The target, a NusG-like N-terminal domain-containing protein from Rhodobacterales: MLSLRSAQFIAATWHLVLCKPGQNHIACRNLRGMGFDVFMPLHMSDRRRRGRLQQEPMPVFKGYVFVSAGQGAGQWHKLRSTPGVAQLIGFAGGVPAQVPASVVAGLMERCDAEGLLQPDQDFARGERIRITSGPFTDFVTTIEHVDAESRVHVLLDLLGSKARVAIDPARIARAI

The starting design, a 68-residue minibinder: SKLKELLKRSGGSIYKEFKEELKELIDKGESFDFIVIYLWIFFLSRSSEPISLEEFKELLEEFVEELQ

The site is largely hydrophobic. It includes the target's strand residues L16, Y64 and F66, loop residues V60, F61, F91, V99 and P100, and helix residues V103 and L107, along with the charged K62, R110, D120 and R174. The binder meets it mainly with its third helix.

All structures and outcomes here are computed, not measured in an assay. Each variant carries mutations in the binder and is compared with the template, the best design up to that point.

## Variant 1: D27G/K28Q/Y38I

Problem: The binder's D27 and K28, in helix 2, have no steady target contact, while Y38 rests on the target's F61. Is D27G/K28Q/Y38I predicted to be a poorer binder than the template?

Solution: Yes, far poorer, with no reliable pose. Losing the ring against F61 could matter, as could putting a flexible glycine in a helix, but the effects cannot be separated.

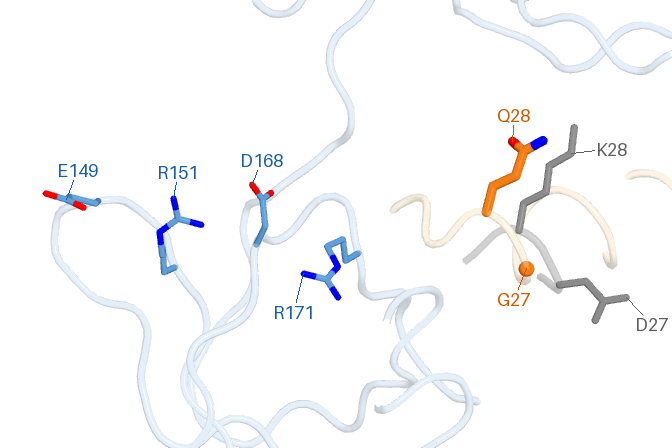
D27G/K28Q with the target's E149, R151, D168 and R171, showing old side chains in gray, new ones in orange and target residues in blue. Dashes in these pictures mark polar contacts in a single prediction; the text follows the consensus of the predictions, so the two can differ.

## Variant 2: I41A

Problem: The binder's I41, in helix 3, packs against the target's L16 and F61. Which way does I41A move predicted binding?

Solution: Downward. The pose shifts, and A41 touches the target's Y64 and forms a backbone hydrogen bond with it. Binder Y38 gains target K62, and binder L44 gains target I89. These additions apparently cannot replace a large hydrophobic side chain against L16 and F61.

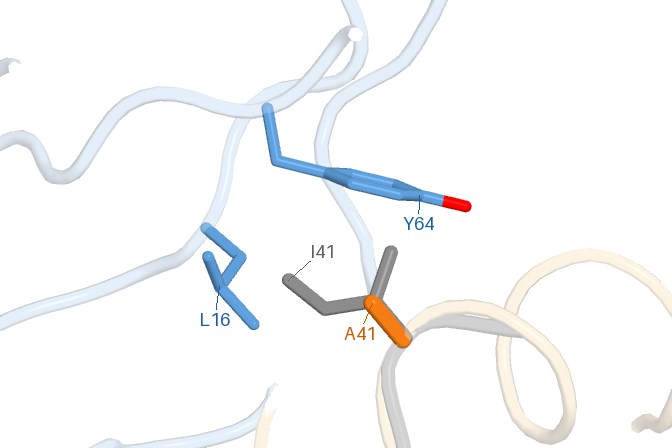
I41A with the target's L16 and Y64, the old binder laid onto the new pose.

## Variant 3: E30M/F34Y

Problem: The binder's loop residue E30 has no steady contact, while F34 in helix 3 sits against the target's V60, F61 and L117. Is E30M/F34Y expected to help, hurt or be neutral?

Solution: It hurts. Y34 only grazes F61, and M30 brushes the target's H43 and R174. New polar contacts from binder E21 and Y38 to target K62 do not compensate. The tyrosine hydroxyl may suit this greasy patch poorly, though E30M could contribute.

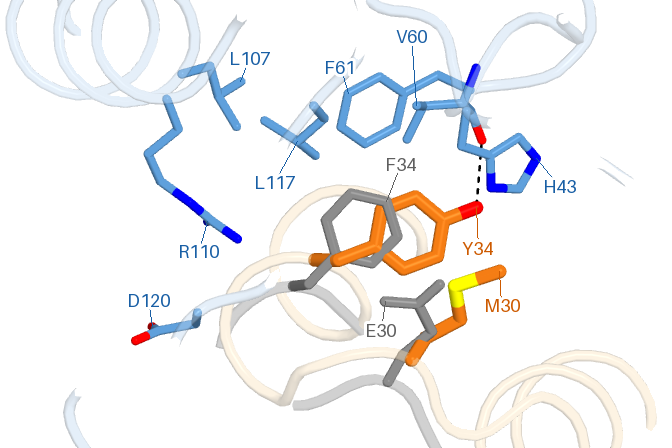
E30M/F34Y with target residues including V60, F61 and L117.

## Variant 4: I41L/P50H

Problem: The binder's I41 contacts the target's L16 and F61, and its loop residue P50 contacts the target's F91. Is the predicted effect of I41L/P50H beneficial, detrimental or neutral?

Solution: Detrimental. The pose shifts, yet both new residues keep the old partners, so the contacts do not explain the loss. Leucine's different branching or the loss of proline's stiffness might.

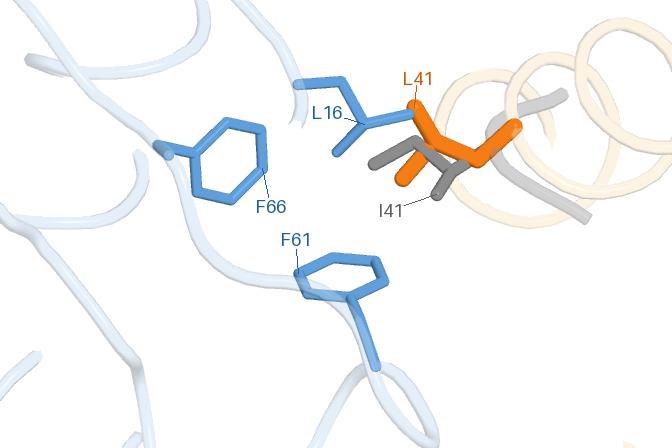
I41L with the target's L16, F61 and F66.

## Variant 5: I37R

Problem: The binder's I37, in helix 3, lies against the target's F61 and V103. Does I37R give a poorer predicted binder than the template?

Solution: Yes. R37 keeps V103 but loses F61, and in the shifted pose binder F34 trades target V60 for R110. A long, charged side chain probably fits badly between these nonpolar residues.

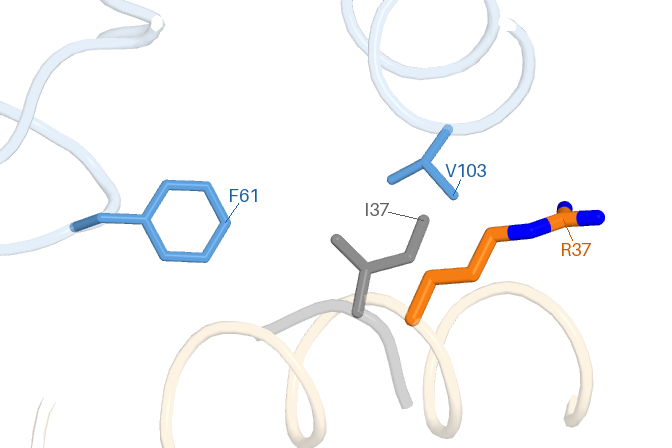
I37R with the target's F61 and V103.

## Variant 6: F34V/W40V/S48Y

Problem: In helix 3, the binder's F34 covers the target's V60, F61 and L117, and W40 covers V99 and P100. Binder loop residue S48 skims target F91 and A92. In which direction does F34V/W40V/S48Y take predicted binding?

Solution: Sharply downward, and no dependable pose emerges. Shrinking two aromatic residues to valine likely removes much of the hydrophobic contact, although no single mutation can be blamed.

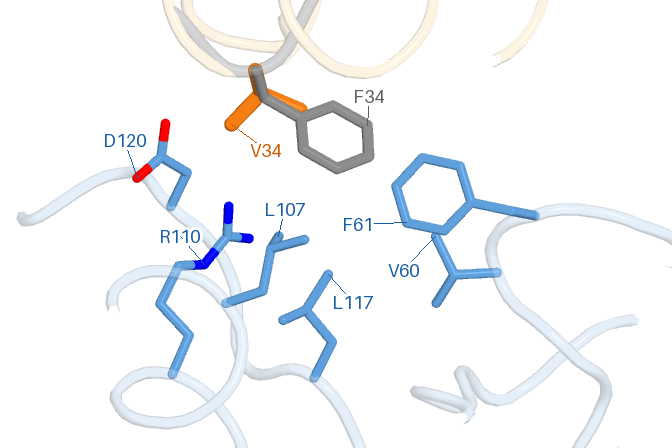
F34V with target residues including V60, F61 and L117, the variant laid onto the earlier design's pose.

## Variant 7: D27S/L44I

Problem: The binder's D27 has no steady contact, and L44 in helix 3 leans on the target's F91. Should we expect D27S/L44I to help, hurt or do neither?

Solution: It helps greatly, and this variant becomes the template. I44 keeps F91 and adds the target's L16, while binder E21 forms a salt bridge with target K62. Isoleucine's shape may fit this hydrophobic surface better. S27 still has no steady contact, but an indirect contribution remains possible.

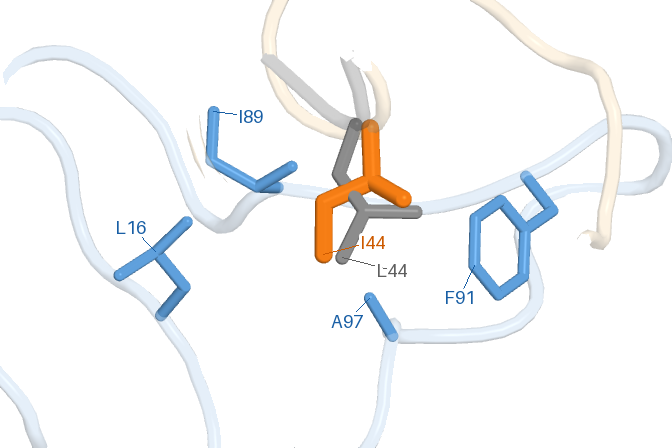
L44I with the target's L16, I89, F91 and A97.

## Variant 8: S31K/Y38G/R46S

Problem: The binder's loop residue S31 hydrogen-bonds to the target's D120 and touches R174. In helix 3, Y38 rests on target F61 and R46 grazes target Y64. Which label fits the prediction for S31K/Y38G/R46S: beneficial, detrimental or neutral?

Solution: Strongly detrimental. K31 forms a salt bridge with D120, and binder E24 and E30 gain polar contacts with target K62 and H43. However, G38 hardly reaches F61, S46 has no steady partner, and binder F34 loses target V60. Lost packing and a glycine within the helix plausibly outweigh the gains.

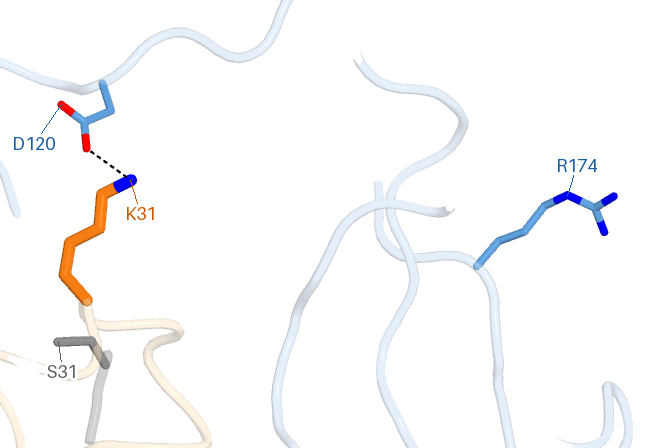
S31K with the target's D120 and R174.

## Variant 9: E30D/R46Q

Problem: The binder's E30 and R46 make only glancing contact with the target's R174 and Y64, respectively. Is E30D/R46Q modelled as a poorer binder than the template?

Solution: Yes. Both light contacts persist, and binder S31 stops packing against R174. That small difference offers no clear explanation.

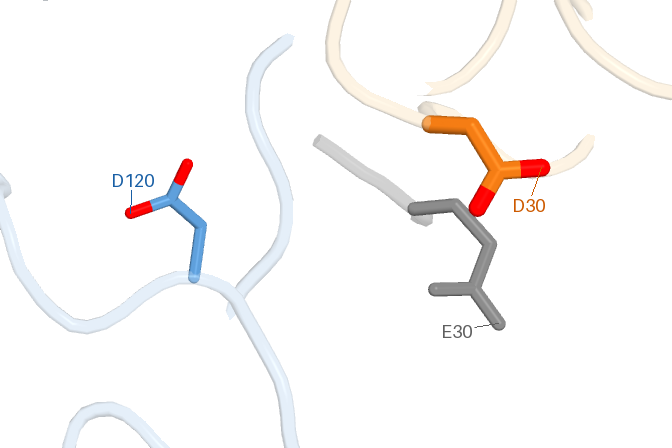
E30D with the target's D120.

## Variant 10: E30R/Y38W

Problem: The binder's E30 brushes the target's R174, and Y38 packs against the target's F61. Does predicted binding rise, fall or hold with E30R/Y38W?

Solution: It falls. R30 hydrogen-bonds to target H43, and W38 spreads over target V60, F61 and K62. But the pose shifts, binder S31 loses R174, and binder I44 loses target L16. The larger ring may displace the helix, or the reversed charge may sit badly near the target's arginines.

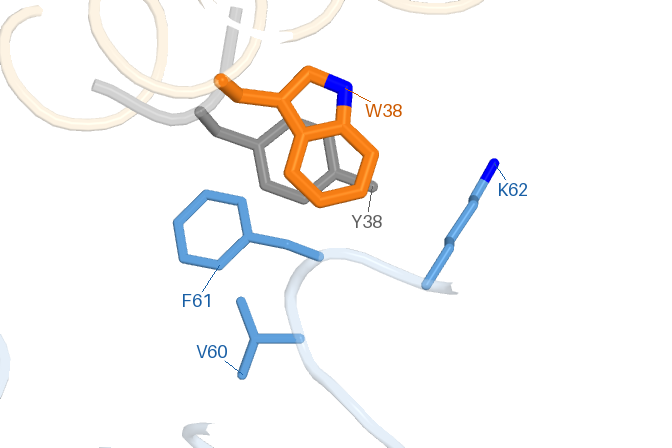
Y38W with the target's V60, F61 and K62.

## Variant 11: L53F

Problem: The binder's L53, in helix 4, only just reaches the target's V103. Is L53F predicted to help, hurt or be neutral?

Solution: It helps, and joins the template. F53 packs against the target's P100 and V103, probably because the larger ring spans a gap that leucine leaves open. As the pose shifts, binder I37 gains target F66, binder W40 trades P100 for target A97, and binder E30 pairs with target R110. The binder's E21 loses its salt bridge to K62, and S31 no longer packs against R174.

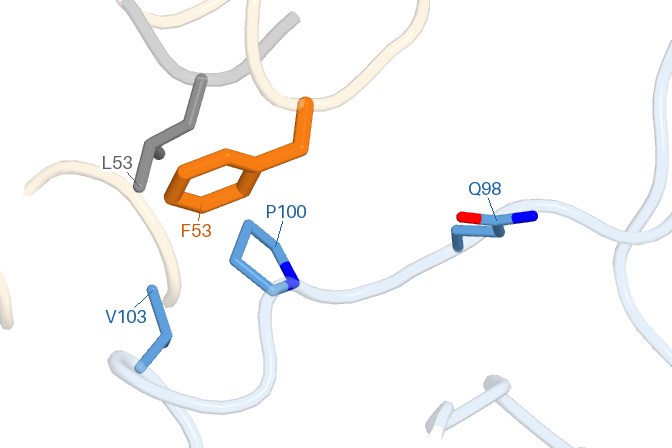
L53F with the target's Q98, P100 and V103.

## Variant 12: F34W/P50I/I51F

Problem: The binder's F34 now sits against the target's V60, L107 and L117. In the loop after helix 3, P50 contacts target F91 and I51 skims it. Is F34W/P50I/I51F expected to be beneficial, detrimental or neutral?

Solution: Severely detrimental, leaving no trustworthy pose. Tryptophan may be too bulky for the space F34 occupies, but the loop mutations could also be responsible.

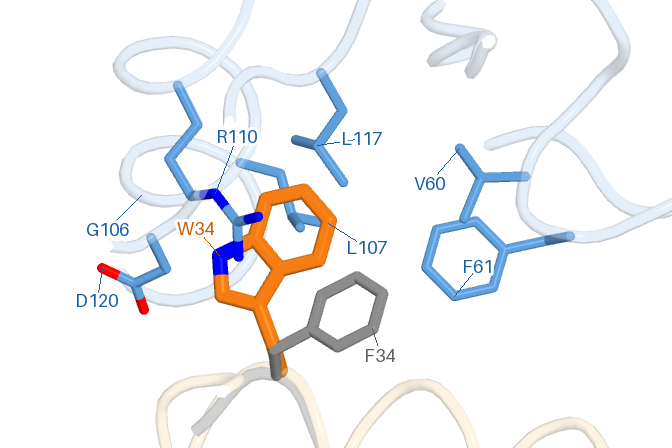
F34W with target residues including V60, L107 and L117, the variant laid onto the earlier design's pose.

## Variant 13: S31R/W40V

Problem: The binder's S31 hydrogen-bonds to the target's D120, and W40 lies on the target's A97 and V99. Is S31R/W40V a poorer predicted binder than the template?

Solution: Yes, much poorer, again without a reliable pose. Both variants carrying W40V end this way, which suggests that the large ring matters. Both also change other residues, and here arginine may crowd the spot serine occupied.

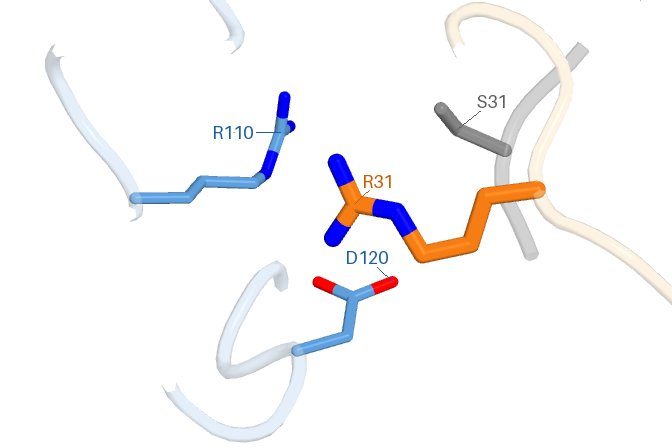
S31R with the target's R110 and D120.

## Variant 14: I26E/P50I/I51L

Problem: The binder's I26, in helix 2, has no steady contact, while P50 packs against the target's F91 and I51 grazes it. Which way does predicted binding go with I26E/P50I/I51L?

Solution: Upward, and all three mutations enter the template. Their own contacts stay as they were, but binder I44 gains the target's Y64 and I89. The altered loop may let helix 3 settle better, though the credit cannot be divided. P50I also appeared in variant 12, so it is evidently tolerated in some combinations.

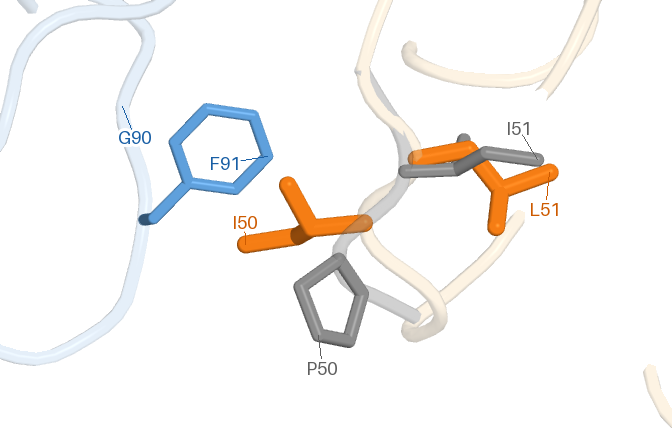
P50I/I51L with the target's G90 and F91.

## Variant 15: I50P/F53L

Problem: The binder's I50 contacts the target's F91, and F53 contacts the target's P100 and V103. Is restoring the starting residues with I50P/F53L predicted to help, hurt or be neutral?

Solution: It hurts badly. P50 keeps F91, but L53 scarcely reaches V103 and the pose shifts. The binder's I37, W40 and I44 lose the target's F66, A97 and Y64, respectively. W40 returns to P100, I44 to F91, and binder E21 to target K62. Much of this reverses variant 11, supporting a role for F53, though I50P may add to the loss.

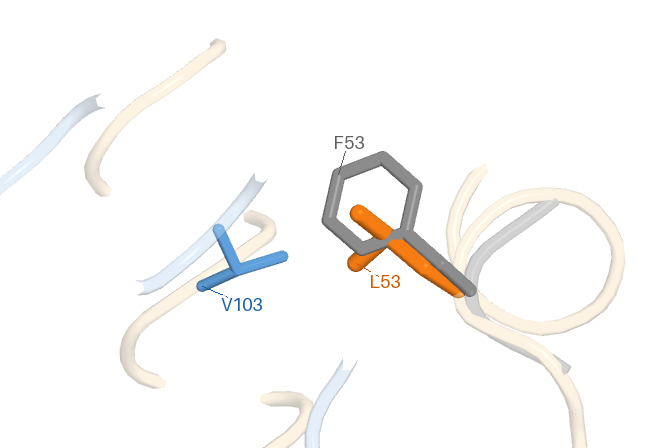
F53L with the target's V103, the old binder laid onto the new pose.

## The resulting design

The best design is variant 14, which differs from the start by I26E/D27S/L44I/P50I/I51L/L53F. It has a confidently modelled interface and is predicted to bind far better than the starting design.

Its sequence: SKLKELLKRSGGSIYKEFKEELKELESKGESFDFIVIYLWIFFISRSSEILSFEEFKELLEEFVEELQ

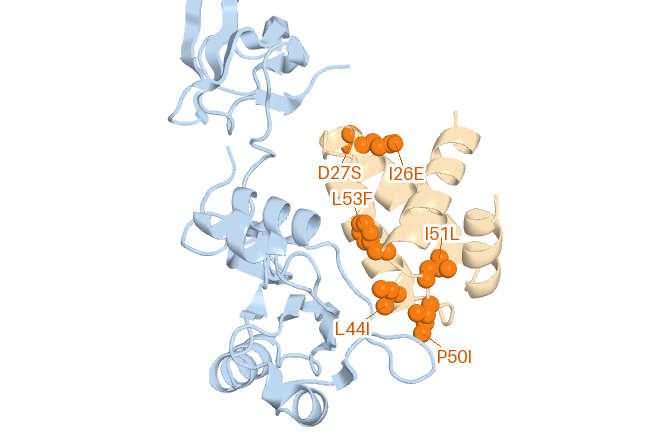
The final complex, with the target in pale blue, the binder in pale orange and side chains that differ from the start as orange spheres.

## What this target wants

The predictions favor a hydrophobic face on binder helix 3, extended by helix 4. Single mutations give the clearest evidence: isoleucine beats arginine at 37, against the target's F61, F66 and V103, and beats alanine at 41, against L16, F61, Y64 and F66. At 53, phenylalanine beats leucine and covers the target's P100 and V103.

Combined mutations suggest keeping the binder's F34 against target V60, L107 and L117, Y38 against V60 and F61, and W40 against A97 and V99. The favored design also places I44 on target Y64 and I89, and I50 on target F91. At the edge, binder E30 forms a salt bridge with target R110.

The predictions argue against shrinking the large hydrophobic residues, putting charge among them, or trading packing for peripheral salt bridges. Extra bulk is favored at 53, where leucine falls short, but variants with tryptophan at the already packed positions 34 and 38 fare worse.